Scientist: A proline sits in a loop at the edge of this site, beside a stretch of helical surface rich in alanine and other nonpolar residues. It belongs to a bacterial Rrf2 family transcriptional regulator, and the binder is an 81-residue minibinder.

The target sequence, possibly a single domain, is MQLAKGIEWTTHICTILAVLPEGKGLSVDALAEFFELPSGYLSKQMQLLRRAGIAASVRGKSGGYRLARPVDTITLLDIVQAIEGRGPAFRCTEIRQNGPCALKRSDCKRPCEIASAFAAAEDVYHQALAAKSLANIMQEAAANSTPEHMIEIANWVQAQIA

The starting binder is SEEEKKFVAEIAKKFVKFLVDFLAKIISDGANSEEAERKAPELKEIFEEHAELVKSIDDPSKEKIEKLRKLLERLEELKKQ

The two are predicted to dock like this:
Amino acid sequence: MQLAKGIEWTTHICTILAVLPEGKGLSVDALAEFFELPSGYLSKQMQLLRRAGIAASVRGKSGGYRLARPVDTITLLDIVQAIEGRGPAFRCTEIRQNGPCALKRSDCKRPCEIASAFAAAEDVYHQALAAKSLANIMQEAAANSTPEHMIEIANWVQAQIA
Amino acid sequence: SEEEKKFVAEIAKKFVKFLVDFLAKIISDGANSEEAERKAPELKEIFEEHAELVKSIDDPSKEKIEKLRKLLERLEELKKQ
Repeated sequence: MQLAKGIEWTTHICTILAVLPEGKGLSVDALAEFFELPSGYLSKQMQLLRRAGIAASVRGKSGGYRLARPVDTITLLDIVQAIEGRGPAFRCTEIRQNGPCALKRSDCKRPCEIASAFAAAEDVYHQALAAKSLANIMQEAAANSTPEHMIEIANWVQAQIA
Repeated sequence: SEEEKKFVAEIAKKFVKFLVDFLAKIISDGANSEEAERKAPELKEIFEEHAELVKSIDDPSKEKIEKLRKLLERLEELKKQ
């Protein structure tokens, strides 16, 4: 399985937005510069996060985007669903009803064993993502980073919102 | 127990809240904060130890709960400095 690049990128962006002082935001251009990402693509991703209630706009000279709610209320599943949508990844085409040995529609009232197996696996995947909050991610990142690097990032952000 | 799992979750929320507030203060105060540089080594140790303790969150022992409580005390003391 390969997740969209926007999921990885927006997750990193959310960790940066989480440390913004109250009333401050970061522009798409600043975020694109920080991560060296395409600003047009990033703008679309930020709109998806805003629509999902994960990010919010900040007006004014120091405007841009901020997180819309606390980091402990945002899960990896929330971000995945904002970027990729809520539909199942596996879509059964019900091919049992095709071909020379086709089953009748009346005999296919339940999903087939193959579709059921993929759905069960997807449920486990979603549960794992829902159990991991942005707060968990940030705490683990802090434990695995250096304080000097975290301060370096904070200073860069401060220069952008000054 | 479920009560112990709730306590672990509450401690984690307090740790992240402190981290967010700490970094936001550095951003507001500007570059080269002397307070941030002074506190950073102990803060890193606290977060590393917390991360290690919560890797097995399904059934925390009394020993893990007491260690988490002591880590919270260290964090609160660092906050006052």

Colleague: All structures and binding outcomes here are computed estimates, and none has been measured. The binder's first helix lies against target V19, P21 and A135, while its second runs past target Q139, A143 and P147. Substitutions are always in the binder, and each mutant is compared with the parent, the best design so far.

Scientist: Take A12L/H50Y. A12 in the first helix grazes target Q139, and H50 in the second hydrogen-bonds to it. What would you expect this to do to binding?

Colleague: Probably nothing, so the parent stays. Both new side chains rest against Q139, but the hydrogen bond disappears. Either the added contact offsets that loss or neither matters much.

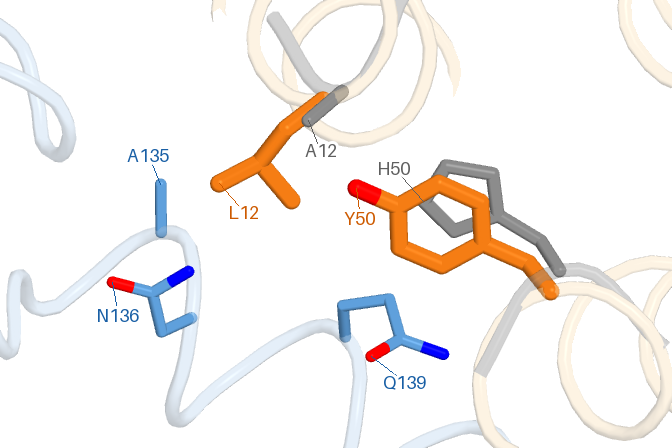
A12L/H50Y near target A135, N136 and Q139, with old side chains gray, new ones orange and target residues blue. Throughout, dashed lines are the polar contacts of just the one model drawn; only those that persist from model to model count as bonds in the text.

Scientist: Does A12Q/H50E, with polar replacements for the same pair beside target Q139, enhance predicted binding?

Colleague: No, it is essentially unaltered. Q12 leans on the glutamine and E50 keeps the hydrogen bond. This corner seems to accept quite different chemistries.

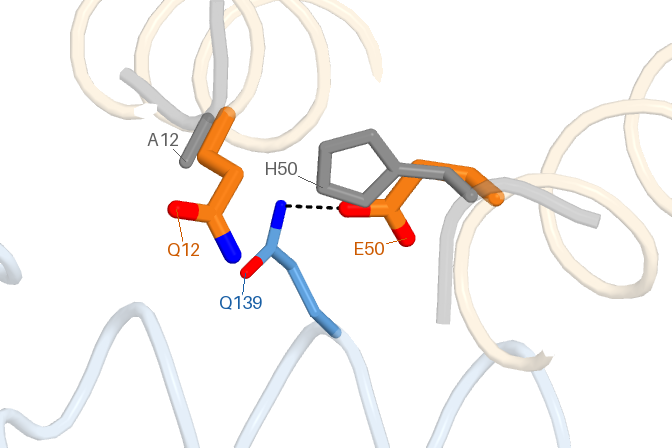
A12Q/H50E beside target Q139.

Scientist: I27, in the first helix, nestles among target V19, P21, A154, V157, Q158 and I161. Loop residue A31 just reaches target N155. After I27L/A31M, is the binder expected to attach better?

Colleague: No, less well, and the mutant has no reliable modelled position on the target. Leucine branches farther from the backbone than isoleucine and may fit this hollow poorly, though the long methionine could also be responsible.

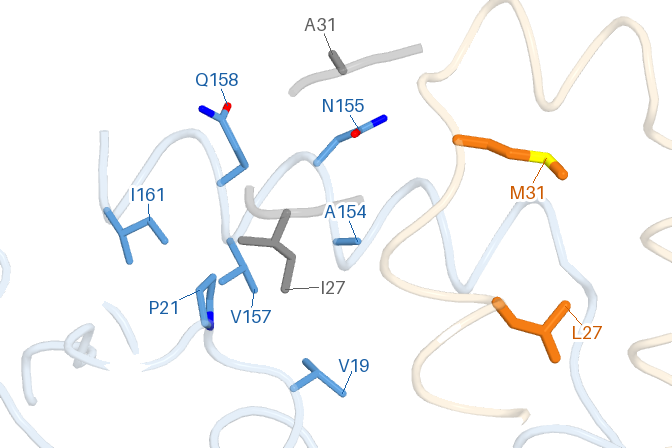
I27L/A31M overlaid on the parent's pose, with target V19, P21, A154, N155 and I161.

Scientist: What would you expect from V16E/A24D? Both are in the first helix, V16 against target A135 and A24 skimming target V19, L20 and P21.

Colleague: Probably much weaker binding, with no convincing docked arrangement. Both substitutions put a carboxylate against largely nonpolar surface, where shedding its water would presumably be costly.

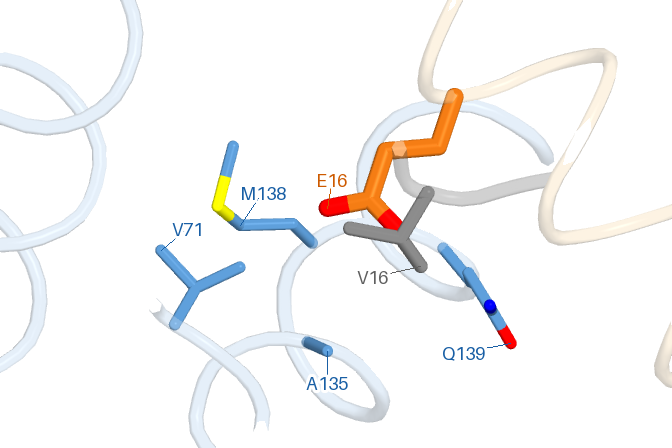
V16E near target V71, A135, M138 and Q139.

Scientist: In A12G/P41K, the alanine brushes target Q139, and the proline, in the second helix, brushes target P147. Does this enhance predicted binding?

Colleague: Yes, and it becomes the parent. K41 lies against P147, binder F47 gains contact with target A143, and G12 remains marginal. Lysine offers a long aliphatic stem, and removing proline may relax the helix, but this pair alone cannot assign the credit.

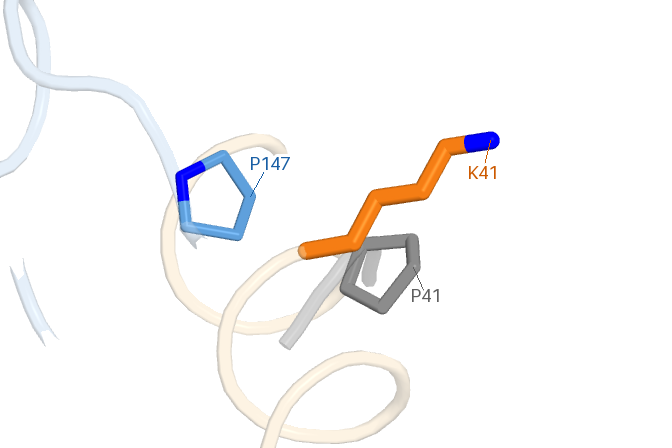
P41K beside target P147.

Scientist: V20 lightly touches target A18, V19 and M138. K44 hydrogen-bonds to the backbone of target A143 and S145 and rests on P147. Is V20L/K44S expected to attach better?

Colleague: No, about as before. L20 settles against target A18, V71 and M138, while S44 keeps the S145 bond and P147 contact. The A143 bond goes, as does binder L19's contact with target A142, so gains and losses may cancel.

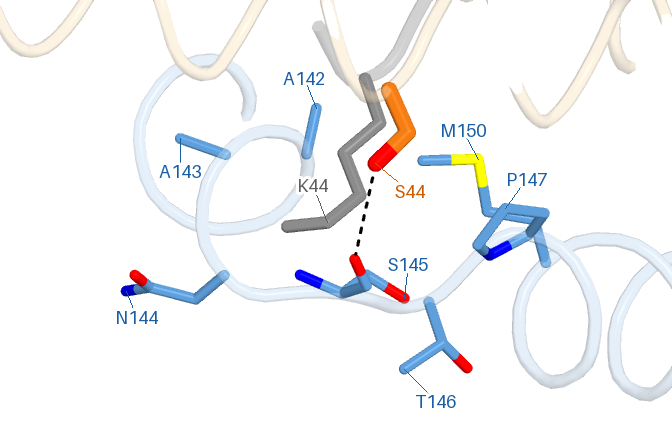
K44S along the target stretch from A142 to P147, with M150 nearby.

Scientist: What about L19A/V20T? In the first helix, L19 sits on target A142, and V20 has those light contacts around target M138.

Colleague: It probably weakens binding. A19 has no consistent contact, T20 hardly reaches the target, and binder I27 loses target I161. Shortening one side chain and making its neighbour polar likely thins the hydrophobic face.

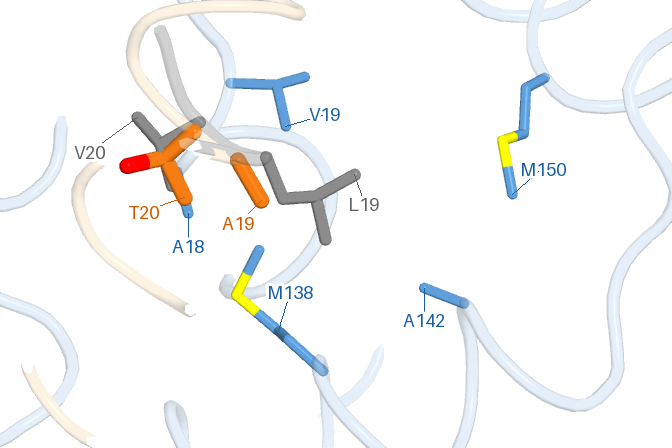
L19A/V20T facing target A18, V19, M138 and A142.

Scientist: Does F15Y/H50E enhance predicted binding? F15 only grazes target Q139, to which H50 hydrogen-bonds.

Colleague: No, binding looks unaltered. Y15 stays peripheral, E50 preserves the bond, and binder K44 picks up target T146. The added hydroxyl apparently finds little to do.

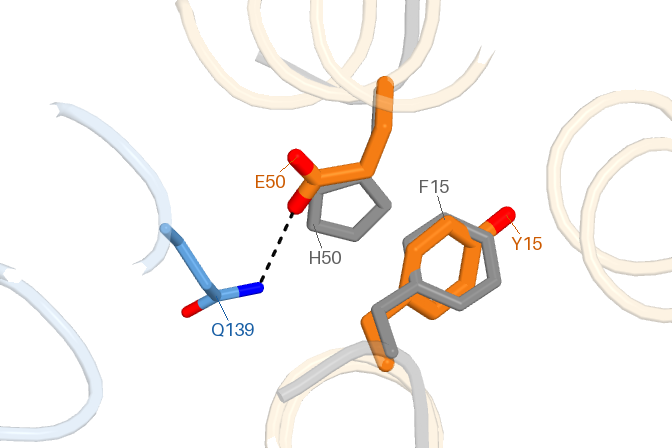
F15Y/H50E around target Q139.

Scientist: D29, late in the first helix, skims target Q158, and E48 in the second lies on target A143. After D29Y/E48M, should the binder attach better?

Colleague: The prediction is about as before. Y29 and M48 repeat the old contacts, and binder E37 now meets target I151. Extra hydrophobic character seems to earn little at these edges.

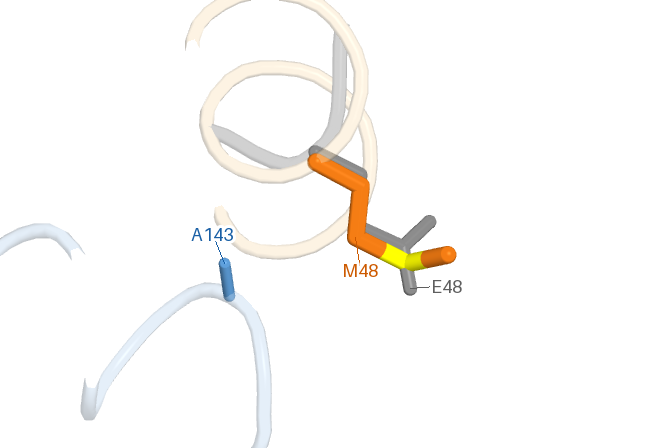
E48M beside target A143.

Scientist: What would you expect V16I/K41P to do? V16 contacts target A135 and Q139, and K41 lies along target P147.

Colleague: Probably weaken binding. I16 trades Q139 for target M138, and P41 scarcely reaches P147. Binder F47 loses Q139, although K44 gains target T146. Restoring proline undoes part of the earlier gain's change in sequence, which makes it a plausible cause, but I16 may contribute.

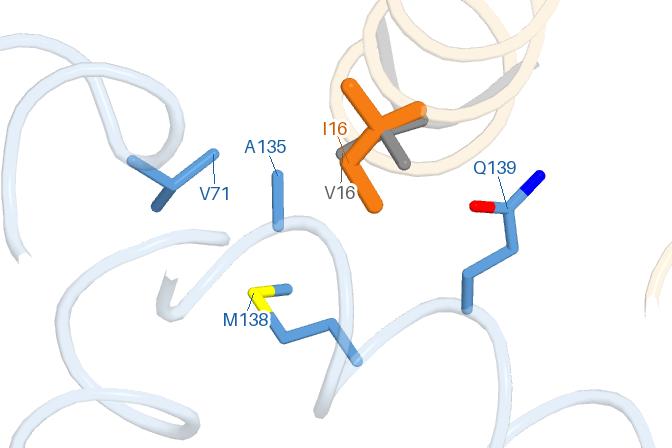
V16I among target V71, A135, M138 and Q139.

Scientist: A24 sits just off target V19, L20 and P21, and E37 in the second helix just off target P147, E148 and I151. Does A24I/E37D enhance predicted binding?

Colleague: No, it reduces it. I24 does press on that target segment, but binder I27 loses target I161, and the shorter D37 stays marginal. Bulk at 24 may prop the helix away from its seat, so more contact at one position need not help.

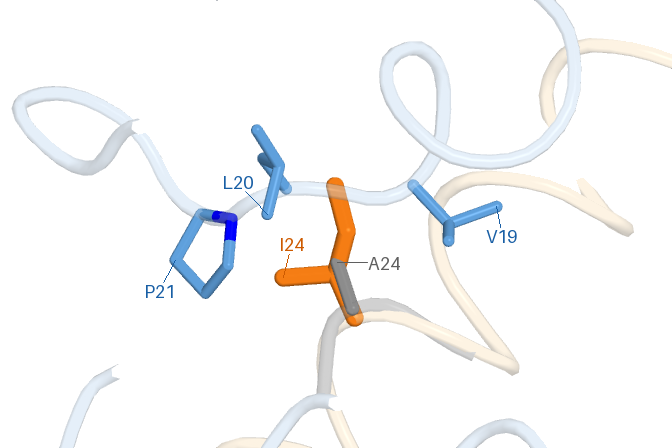
A24I against target V19, L20 and P21.

Scientist: F15 brushes target Q139, and S28 in the first helix brushes target P21 and Q158. Is F15W/S28G expected to attach better?

Colleague: No, far less well, and no dependable pose emerges. Such light contacts don't explain so large a loss. Glycine might loosen the helix, or tryptophan might crowd its neighbours.

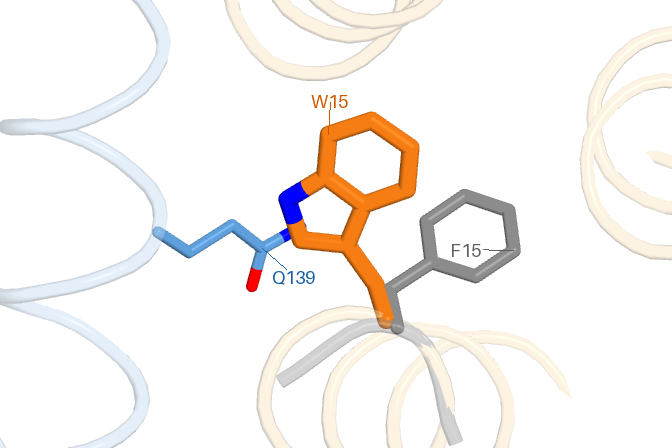
F15W near target Q139.

Scientist: And I27L/S28D? I27 fills the hollow between target V19, P21 and V157, with S28 at its rim.

Colleague: It probably weakens binding greatly, leaving the placement uncertain. Leucine at 27 again accompanies a loss, though aspartate, which favors helices poorly and holds its charge close to the backbone, could add to it.

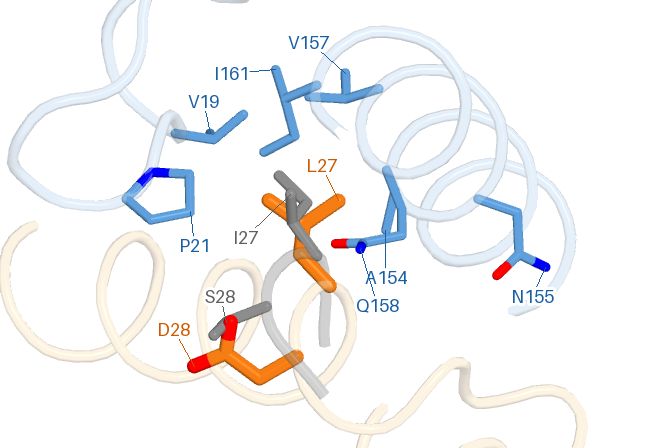
I27L/S28D with target V19, P21, A154, V157, Q158 and I161.

Scientist: L23, in the first helix, touches only target V19, while S28 grazes target P21 and Q158. Does L23W/S28E enhance predicted binding?

Colleague: Yes, greatly, and this is the new parent. W23 spans target V19, M150, I151 and A154, and E28 rests on P21. Binder A31 now contacts target I151 and makes a backbone hydrogen bond to N155. Those gains appear to outweigh losing binder I26's contact with A154, I27's with target I161 and H50's bond to target Q139. The broad indole probably fills nonpolar space that leucine leaves empty, though glutamate may share the credit.

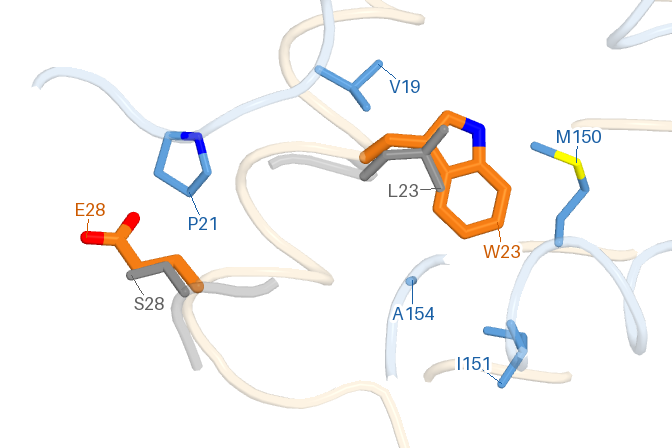
L23W/S28E against target V19, P21, M150, I151 and A154.

Scientist: Consider W23L/A24R, with W23 bridging target V19 and the M150 helix, and A24 close to target V19, L20 and P21. Should it attach better?

Colleague: No, far less well by prediction. L23 reaches only V19, and binder A31 loses its bond to target N155. R24 hydrogen-bonds to the backbone of target A18 and L20, but that does not compensate. This fits an important role for tryptophan, although every larger residue tried at 24 also comes with a loss.

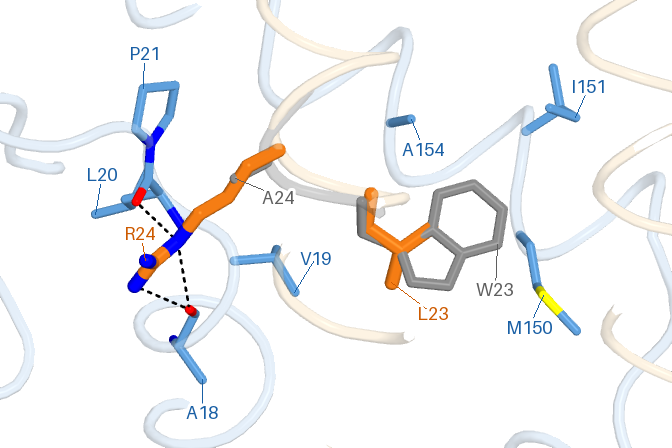
W23L/A24R near target A18, V19, L20, M150, I151 and A154.

Scientist: What would you expect from V16I/D29E? V16 rests on target A135 and Q139, and D29 hardly touches target Q158.

Colleague: Probably no change. I16 contacts target V71 and A135, E29 stays peripheral, and binder E37 comes near the like-charged target E148. Isoleucine seems tolerable here, which points toward proline as the trouble in V16I/K41P, though the parents differ.

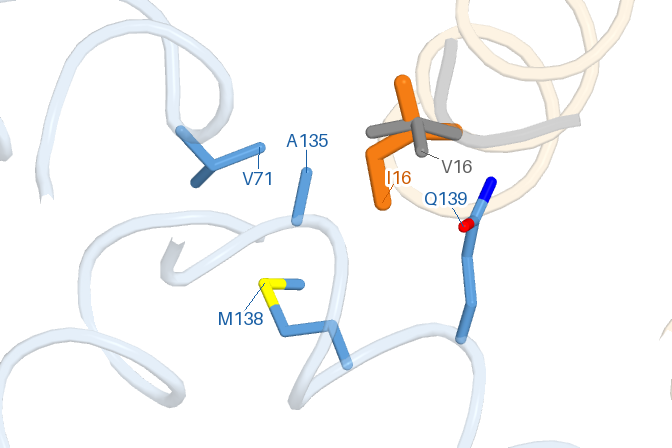
V16I beside target V71, A135, M138 and Q139.

Scientist: I27 still occupies its hollow, now with a backbone hydrogen bond to target Q158. A36, in the second helix, skims target I151. Does I27L/A36F enhance predicted binding?

Colleague: No, it reduces it sharply, with no trustworthy pose. Phenylalanine may be too large for that gap. Still, I27L fares badly with each different partner, suggesting that shape matters at 27 even between isomers.

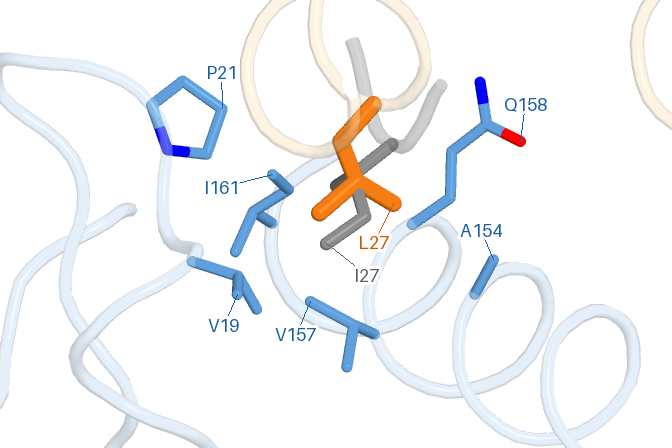
I27L among target V19, P21, A154, V157, Q158 and I161.

Scientist: L19 lies on target M138 and A142, and I27 on the patch around target V19 and V157. After L19I/I27K, is the binder expected to attach better?

Colleague: No, far less well, and its modelled position is again unreliable. Lysine would bring a charge into a mostly nonpolar hollow, the likelier problem, though altered branching at 19 may also matter.

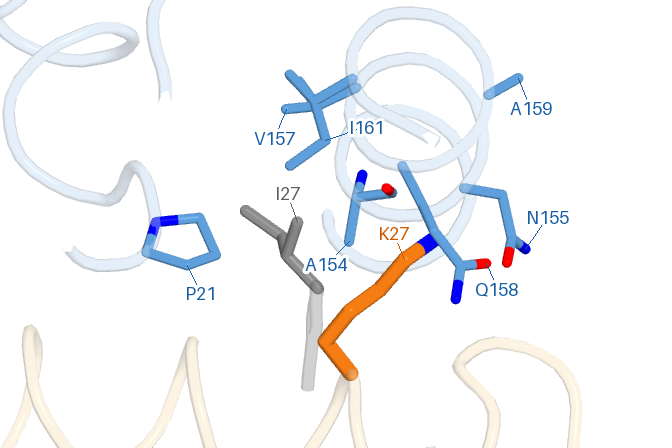
I27K overlaid on the parent's pose, with target P21, A154, V157, Q158 and I161.

Scientist: Which design comes out best overall?

Colleague: The one carrying A12G/L23W/S28E/P41K. It is predicted to bind far better than the start, with a confidently modelled interface.

Its sequence is SEEEKKFVAEIGKKFVKFLVDFWAKIIEDGANSEEAERKAKELKEIFEEHAELVKSIDDPSKEKIEKLRKLLERLEELKKQ

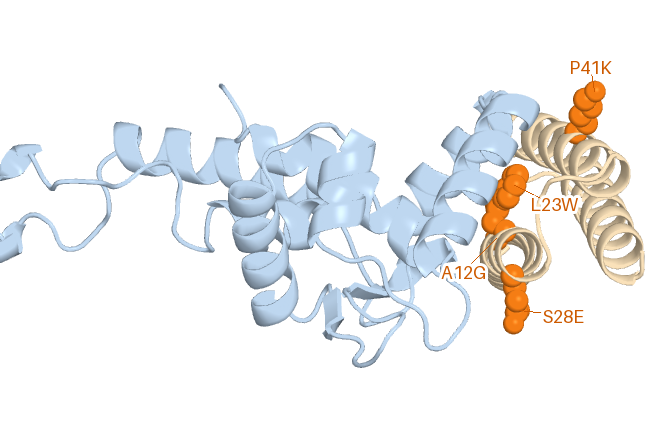
The whole final complex, with the target pale blue, the binder pale orange and side chains that differ from the start as orange spheres.

Scientist: So what does this target want from a binder?

Colleague: The predictions favor a well-fitted hydrophobic face on the first helix. That means a large aromatic at 23 reaching target V19, M150, I151 and A154, isoleucine at 27 between target P21 and V157, and medium aliphatic residues at 16 and 19 over target A135, M138 and A142. Beside these, they favor glutamate at 28 on P21 and alanine at 31, whose backbone bonds to target N155.

On the second helix, they favor lysine at 41, which lies on target P147 and in the final model forms a salt bridge with target E148. Position 44 suits a hydrogen-bond donor for the target backbone near S145, and F47 covers target Q139, A142 and A143. Positions 12, 29, 48 and 50 appear permissive.

They argue against charge at 16 or 27, leucine at 27, anything larger than alanine at 24, trimming 19 or 23, and proline at 41. Since the substitutions come in pairs, each preference remains an inference.